Side-chain swaps in an antibody Fv against a bacterial virulence factor domain-containing protein

The target was a bacterial virulence factor domain-containing protein, or possibly one domain of it: MKLTSIYWRDIPAQVVGKQGRQRCKQELEPRFQQAIDRAAMRAGRGSSAAYLEDWRRETELLEGDLEQLVRERARALERRFPPAELERVVKAGGRAGASAR

The starting antibody Fv, numbered sequentially along each chain, was: VH: EVQLVESGGGLVQPGGSLRLSCAASGFTFSSSYMNWVRQAPGKGLEWVGEIKNKYNLYTTHYAESVKGRFTISRDDSKNSLYLQMNSLKTEDTAVYYCAREPDTNGQVVRPGDYDAPWGQGTTVTVSS VL: DIVMTQTPLSLSVTPGQPASISCKSSQSLLGPDGYYELNWVLQKPGQSPQRLIYEASNRDSGVPDRFSGSGSGTDFTLKISRVEAEDVGVYYCMQSVLLRTFGQGTKLEIK

Structure prediction before any mutation:
């Protein structure tokens, strides 16, 4: 199966799994979309065209139950960004990259 | 059998108000996004607005041409969608359709689960 | 606002021949989840609209396989491999990546 993690810049938004003709999507908790909206405004990327350009995807091939893997990955992404870490990334305009800090 | 039935259309003067209804059956209304789309006589299709489901906090969006004048609401216990139209203008004259869009967040989706039925339409005429 | 431009606006086709309709958008229709949010809708004479294609290339239930959608980015195509009399109507493309916008429509007639 294919498991795709979806980010706006470095802020995660959702996970999508695909297996044959089936797929499963799980959006993260609402705080993530709220963070994306704030980061986009701070970065001057609030126009519709600019906002859409900054979506990115990371895909991997896995074996297992489609629904379970999608949910587990979504929870793992949520745990990587507790409120303080998410706020730091928002203030950096959605970029976690060089952030040793 | 999936059905969407619009009602409440009629003749109204400019500046007036009208409330349209859309009765849904044959699918899980409460999990669907719903749209209003209109078609002026002899013209193409124009999107009016959407309302999302409870999971998405019933968020609404509107076309710029109707923003501030039209309000979309829903009652999931009655499988009903509504369009409140205020400050009507002659350019609002159209056939109004409701249309379903499924939300599949958190569910395994198979071919066919994305079907998006439309209603038969109800006619609104705004004229003096 | 995402502008949707259809060509041609009118098409006259001999029965049994192929037809092709182009739809171009002012911006990429790639959604956050990696699917193109481009839909094709048909309105037959005297009827309400019906969706034929979603996500650029997937047919709704009951849509004949002579209808196929393709494209990516900003350029999309609906093809009918062999036009039949029942295919007469107006075809609209519609984007759903940012609100919703229809193209102007393409009227298909039998020659």

All structures and outcomes here were predicted by computation, and none was measured.

The first candidate put glutamate in place of heavy-chain Pro111, in CDR-H3. Once this swap was in the sequence, predicted affinity was higher than for the starting design. The proline had simply rested against the target's Arg21. Glutamate kept that contact, added backbone hydrogen bonding with Arg21, lay against the target's Arg23 and formed salt bridges with both Lys18 and Arg23. An acid plausibly suited this basic patch, and replacing proline also freed a backbone NH to donate a hydrogen bond.

Other contacts shifted too. Heavy-chain Tyr33 and Lys52 reached the target's Glu27, and heavy-chain Asp103 paired with its Arg23, while heavy-chain Tyr114 and light-chain Tyr35 stopped leaning on that arginine. This candidate became the current lead.

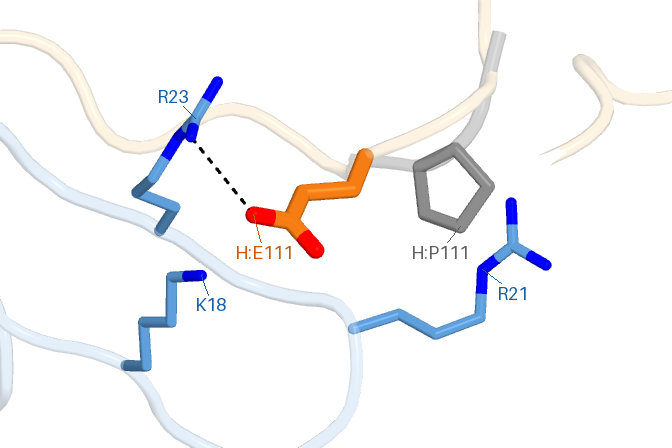
Glutamate in place of heavy-chain Pro111, with the old side chain in gray, the new one in orange and the target's Lys18, Arg21 and Arg23 in blue. Throughout, dashed lines are the polar contacts of just the one model drawn; some don't hold up in repeat predictions, and the text doesn't count them.

The binder was next modified with lysine in place of heavy-chain Asn56, in CDR-H2, and its predicted affinity rose. Asparagine had only grazed the target's Glu27, Leu28 and Pro30, whereas the longer, positively charged lysine made a salt bridge with Glu27. Heavy-chain Tyr33 and Lys52 gave up their bonds to that glutamate, heavy-chain Leu57 came away from the target's Pro30, and light-chain Tyr35 returned to the target's Arg23. The exchange suggested that position 56 was a better place from which to meet the acid. Lys56 joined Glu111 in the current lead.

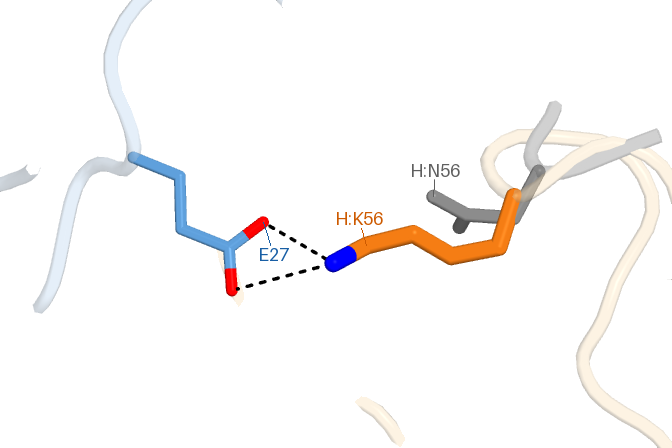
Lysine in place of heavy-chain Asn56 near the target's Glu27, with the old binder laid onto the new pose.

For aspartate in place of light-chain Pro32, in CDR-L1, the prediction was that binding went down. Proline had sat against the target's Trp55, with its backbone hydrogen-bonded to the target's Arg57. Aspartate still touched Trp55 and found a hydrogen bond to the target's Gln14, but the Arg57 bond disappeared, as did the contact between light-chain Val97 and the target's Leu52. The new bond probably could not repay those losses, or the cost of drawing a charge partly out of water beside an aromatic ring. The current lead kept its proline.

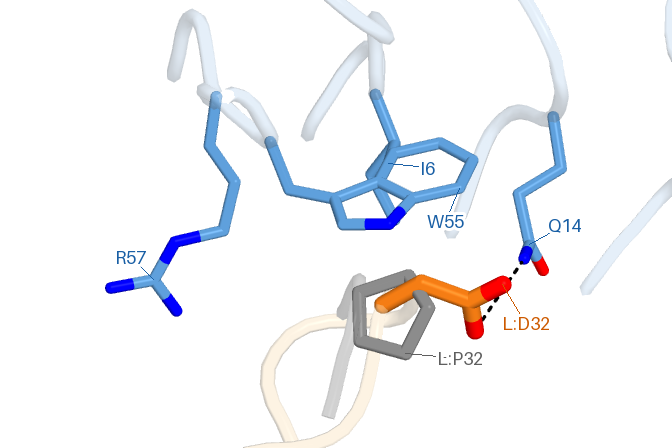
Aspartate in place of light-chain Pro32, with the target's Ile6, Gln14, Trp55 and Arg57.

Arginine in place of heavy-chain Tyr55, in CDR-H2, was computed to be favorable for binding. The tyrosine had made no lasting contact with the target. Arginine formed a salt bridge with the target's Glu27, alongside the one from neighboring heavy-chain Lys56. A carboxylate can engage more than one partner, and the likely benefit was that an idle position now contributed without displacing anything. The current lead from here carried heavy-chain Arg55, Lys56 and Glu111.

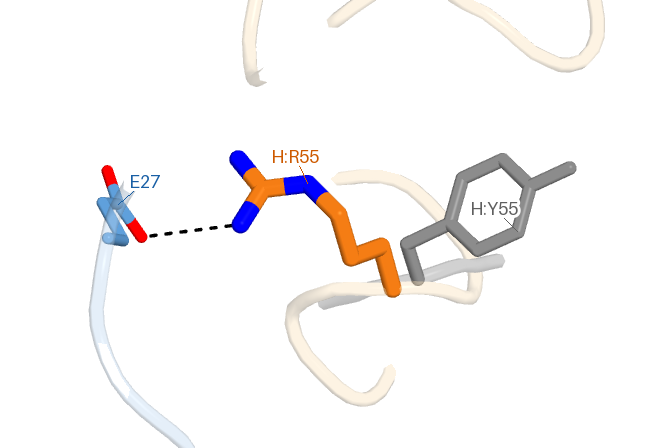
Arginine in place of heavy-chain Tyr55, with the target's Glu27.

A candidate with glutamate in place of heavy-chain Arg110, in CDR-H3, was assessed next, and it was predicted to bind about as strongly as the current lead. Arginine had only brushed the target's Arg21 and Gln22. Glutamate settled against Arg21 and formed a salt bridge with it. The contacts alone did not explain why this charge reversal brought no gain, although a salt bridge can earn back little more than the cost of stripping water from its partners. The swap was not kept.

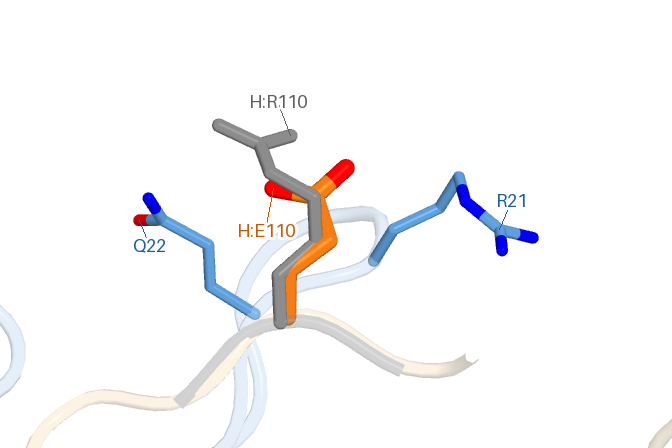
Glutamate in place of heavy-chain Arg110, with the target's Arg21 and Gln22.

Once methionine stood in place of light-chain Asn58, in CDR-L2, expected affinity was essentially unchanged. Both side chains made only glancing contact with the target's Arg23. Trading a polar amide for a flexible, nonpolar chain apparently mattered little at the fringe of the interface, and Asn58 stayed.

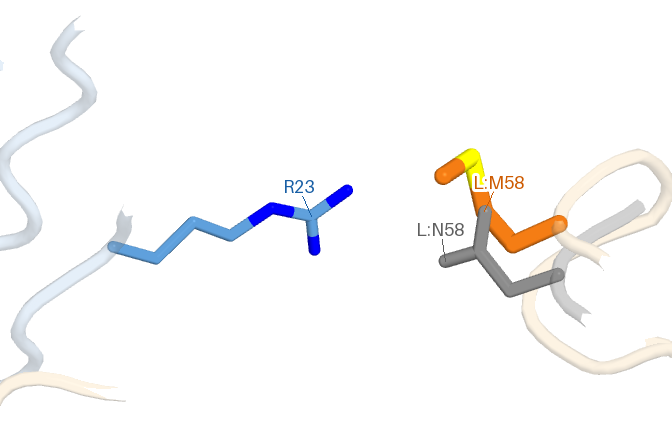
Methionine in place of light-chain Asn58, with the target's Arg23.

Another candidate introduced asparagine in place of light-chain Tyr35, in CDR-L1, and its modelled affinity held steady. The tyrosine had lain against the target's Arg23, while the smaller asparagine scarcely reached that residue or the target's Lys18. Heavy-chain Glu111 also lost its salt bridge to Lys18. Neither contact seemed essential, perhaps because other partners still held the basic patch through Arg23. The current lead retained Tyr35.

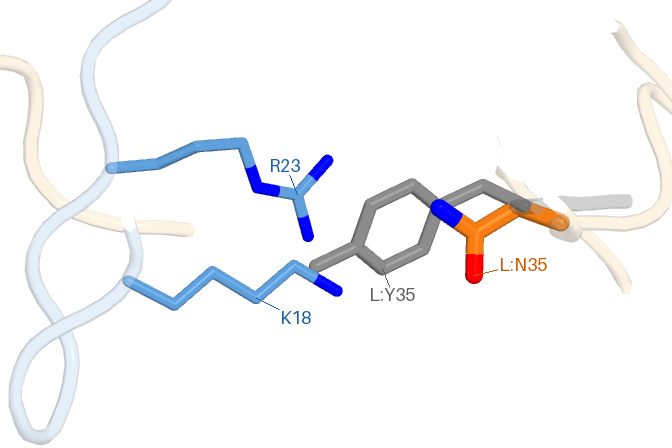
Asparagine in place of light-chain Tyr35, with the target's Lys18 and Arg23.

The call for phenylalanine in place of heavy-chain Leu57, in CDR-H2, was that predicted binding stayed flat. Leucine had no persistent target contact in the current lead, and phenylalanine reached across to the target's Pro30. Aromatic rings often pair well with proline, but this contact may have been too small or too peripheral to matter. Leu57 remained.

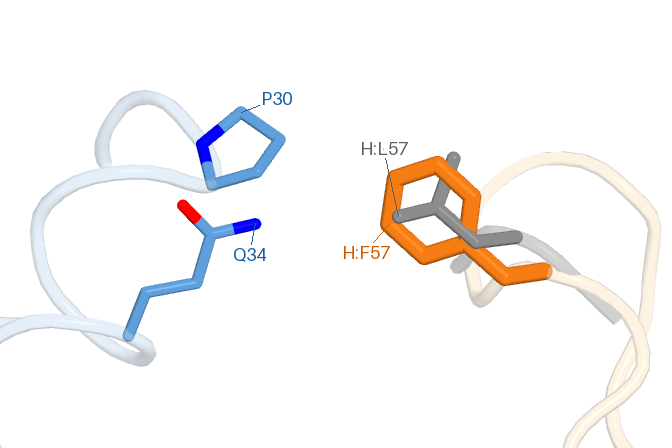
Phenylalanine in place of heavy-chain Leu57, with the target's Pro30 and Gln34.

Arginine in place of light-chain Gln27, in CDR-L1, had no clear effect on computed binding. In the current lead, glutamine skimmed Ser48, Ala49 and Leu52 on a helical stretch of the target. Arginine made firmer contact with Ala49, but none of those residues offered an opposite charge, which may be why the added reach was worth so little. The swap was set aside.

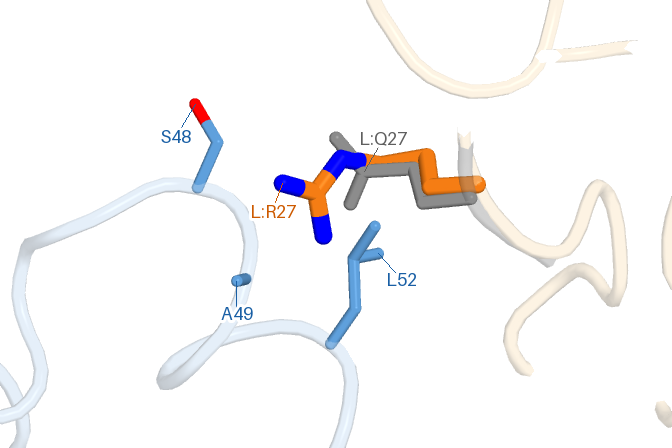
Arginine in place of light-chain Gln27, with the target's Ser48, Ala49 and Leu52.

The candidate with glutamate in place of heavy-chain Val108, in CDR-H3, was predicted to bind less strongly than the current lead. Valine had nestled between Gln22 and Cys24 on a target strand and Leu66 and Glu67 on a target helix. Glutamate gained a hydrogen bond to Gln22 and a backbone hydrogen bond with Glu67, but it lost touch with Cys24 and brought its negative charge close to that of Glu67. Heavy-chain Glu111 also stopped resting against the target's Arg21.

Charge repulsion and a poorer fit to a partly nonpolar site probably outweighed the added hydrogen bonds. The residue that had suited position 111 met very different surroundings just three places away along the loop. Val108 was retained.

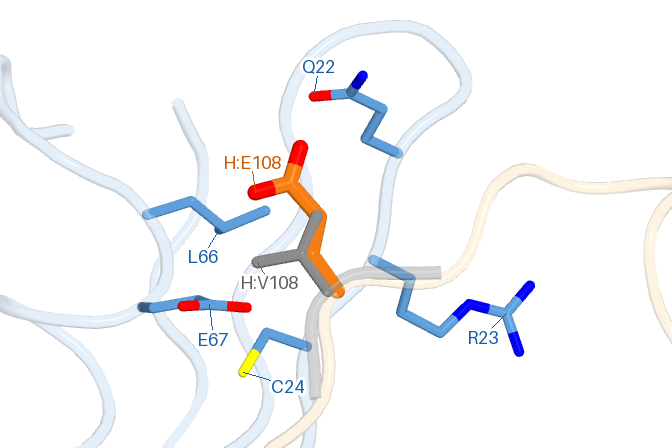
Glutamate in place of heavy-chain Val108, with the target's Gln22, Arg23, Cys24, Leu66 and Glu67.

With alanine in place of light-chain Pro32, predicted affinity was about the same as the current lead's. Alanine preserved both the contact with the target's Trp55 and the backbone hydrogen bond to its Arg57. Read beside the aspartate candidate, this suggested that the proline ring itself was dispensable, and that a small nonpolar residue keeping those contacts was enough. Alanine offered no advantage, so Pro32 stayed.

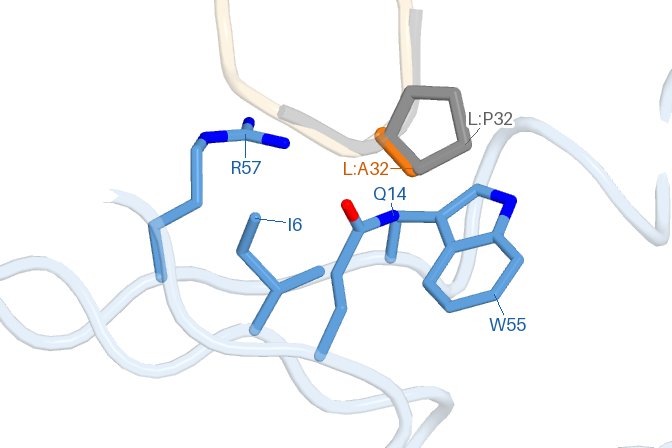
Alanine in place of light-chain Pro32, with the target's Ile6, Gln14, Trp55 and Arg57.

The binder was then given tryptophan in place of heavy-chain Arg110, and its computed affinity held level. The large ring lay against the target's Arg21 and Gln22, which arginine had hardly engaged. Next door, heavy-chain Glu111 gained a salt bridge with the target's Arg21 and lost the one with Arg23. The swap may have rearranged the local interactions more than it added to them, and it was not carried forward.

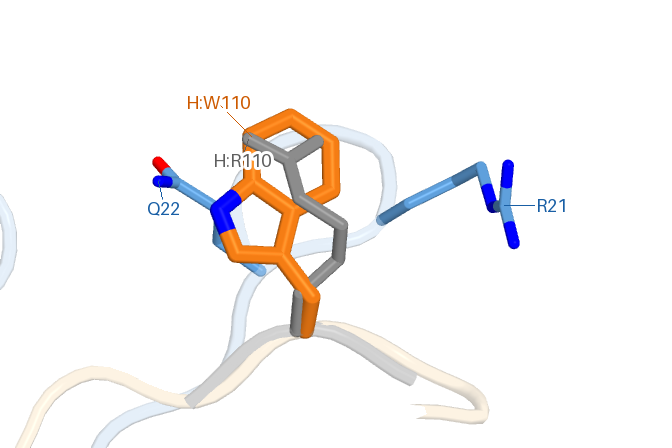
Tryptophan in place of heavy-chain Arg110, with the target's Arg21 and Gln22.

For isoleucine in place of heavy-chain Arg110, predicted binding came out flat. The branched, nonpolar side chain turned a faint contact with the target's Arg21 into a closer one. The carbon stretch of an arginine can serve as a hydrophobic surface, but covering it from this position seemed to add little. The current lead was unchanged.

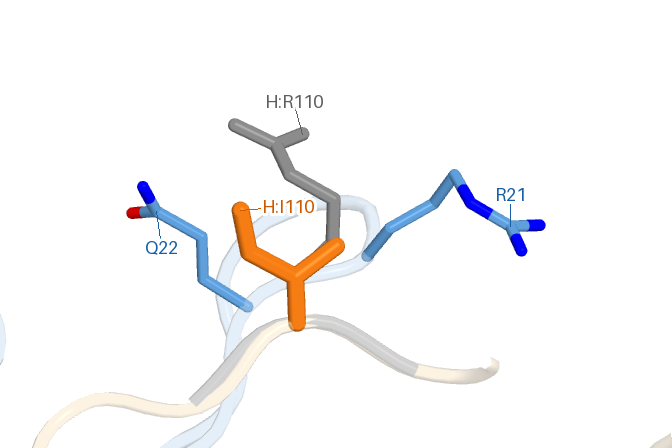
Isoleucine in place of heavy-chain Arg110, with the target's Arg21 and Gln22.

Aspartate in place of heavy-chain Arg110 was neutral for modelled binding. Shorter than glutamate, it made a hydrogen bond to the target's Gln22 and no salt bridge with Arg21. Basic, acidic, aromatic and aliphatic residues had now fared alike here despite their different contacts, suggesting that this part of the loop depended on the neighboring positions for its hold. Arg110 stayed.

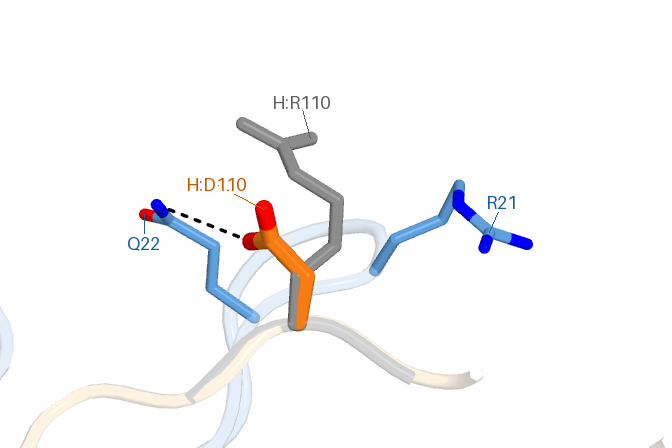
Aspartate in place of heavy-chain Arg110, with the target's Arg21 and Gln22.

Once phenylalanine was in place of light-chain Gln27, expected affinity was much as before. The ring rested on the target's Ala49 and Leu52, where glutamine had made only light contact. This was a reasonable match of nonpolar surfaces, and the contacts did not reveal why it brought no gain. The swap was not adopted.

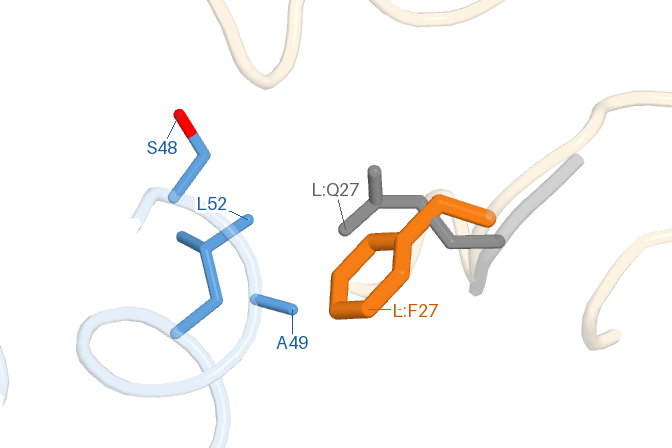
Phenylalanine in place of light-chain Gln27, with the target's Ser48, Ala49 and Leu52.

Another swap placed glutamate at heavy-chain Gln107, in CDR-H3, and predicted affinity held steady. Old and new side chains alike only skirted the target's Arg23, Cys24 and Lys25. Despite the basic residues on that strand, the acid formed no salt bridge, so merely being near opposite charges did not appear to be enough. The current lead kept Gln107.

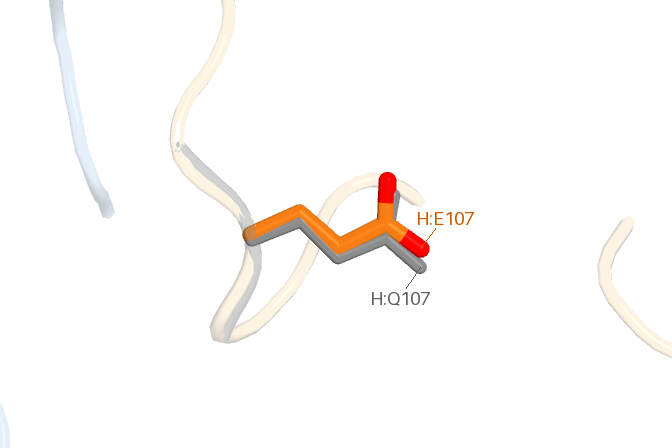
Glutamate in place of heavy-chain Gln107, with no target residue close enough to be drawn.

The prediction for serine in place of light-chain Gln27 was that binding stayed level. The short side chain gave up glutamine's faint contacts with the target's Ser48, Ala49 and Leu52 and made no stable ones of its own. Those contacts had presumably contributed little, and the current lead stood.

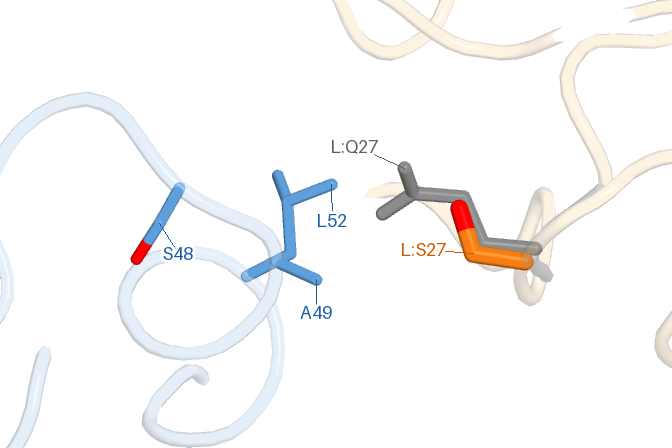
Serine in place of light-chain Gln27, with the target's Ser48, Ala49 and Leu52.

Alanine in place of light-chain Gln27 made no appreciable difference to computed binding. Like serine, it had no consistent contact with the target helix that glutamine had skimmed. Since neither larger nor smaller residues had shifted the outcome, this position seemed to bear little of the load. Gln27 was kept.

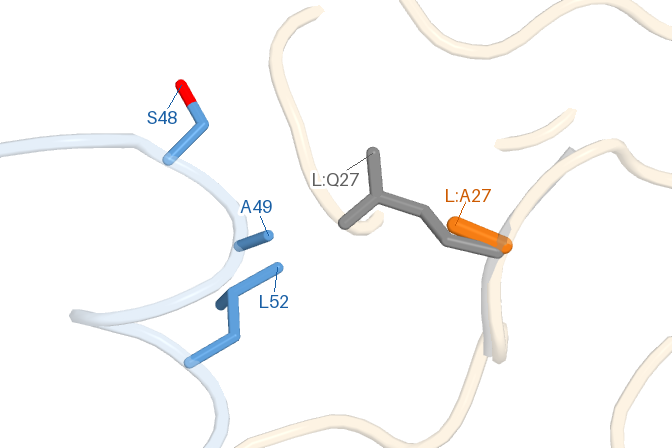
Alanine in place of light-chain Gln27, with the target's Ser48, Ala49 and Leu52.

The best design overall was the fourth candidate, whose heavy chain had arginine in place of Tyr55, lysine in place of Asn56 and glutamate in place of Pro111. Its predicted binding was far better than that of the starting design, and its interface was modelled with confidence.

Its sequence was: VH: EVQLVESGGGLVQPGGSLRLSCAASGFTFSSSYMNWVRQAPGKGLEWVGEIKNKRKLYTTHYAESVKGRFTISRDDSKNSLYLQMNSLKTEDTAVYYCAREPDTNGQVVREGDYDAPWGQGTTVTVSS VL: DIVMTQTPLSLSVTPGQPASISCKSSQSLLGPDGYYELNWVLQKPGQSPQRLIYEASNRDSGVPDRFSGSGSGTDFTLKISRVEAEDVGVYYCMQSVLLRTFGQGTKLEIK

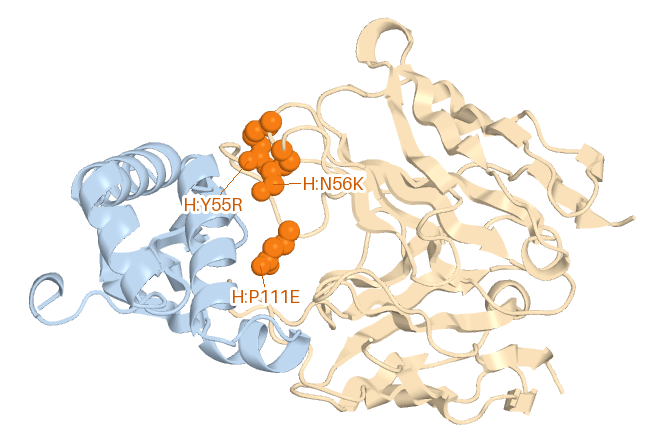
The whole final complex, with the target in pale blue, the binder in pale orange and the side chains that differ from the start as orange spheres.

Taken together, the predictions favored a binder that met two oppositely charged sites on the target with well-placed side chains. The target's basic patch of Lys18, Arg21 and Arg23 suited glutamate at heavy-chain position 111, with light-chain Glu55 also pairing with Arg23. The target's Glu27 suited long, basic residues at heavy-chain positions 55 and 56. Between those sites, heavy-chain Asn105, Gly106, Val109 and Glu111 hydrogen-bonded to the target's backbone from Glu27 back to Arg21, although of these only position 111 was varied.

Elsewhere the predictions favored compact, nonpolar side chains: valine at heavy-chain position 108, beside the target's Cys24 and Leu66, and proline or alanine at light-chain position 32, against the target's Trp55 with the backbone bond to Arg57 intact. Light-chain Val97 and Leu98, which were never varied, added contact with the target's Leu52 and Ser48. Heavy-chain positions 57, 107 and 110 and light-chain positions 27, 35 and 58 accepted the swaps tried without a predicted gain, even where new contacts appeared. The changes to avoid, by these predictions, were acids at heavy-chain position 108, close to the target's Glu67, and at light-chain position 32, beside its Trp55.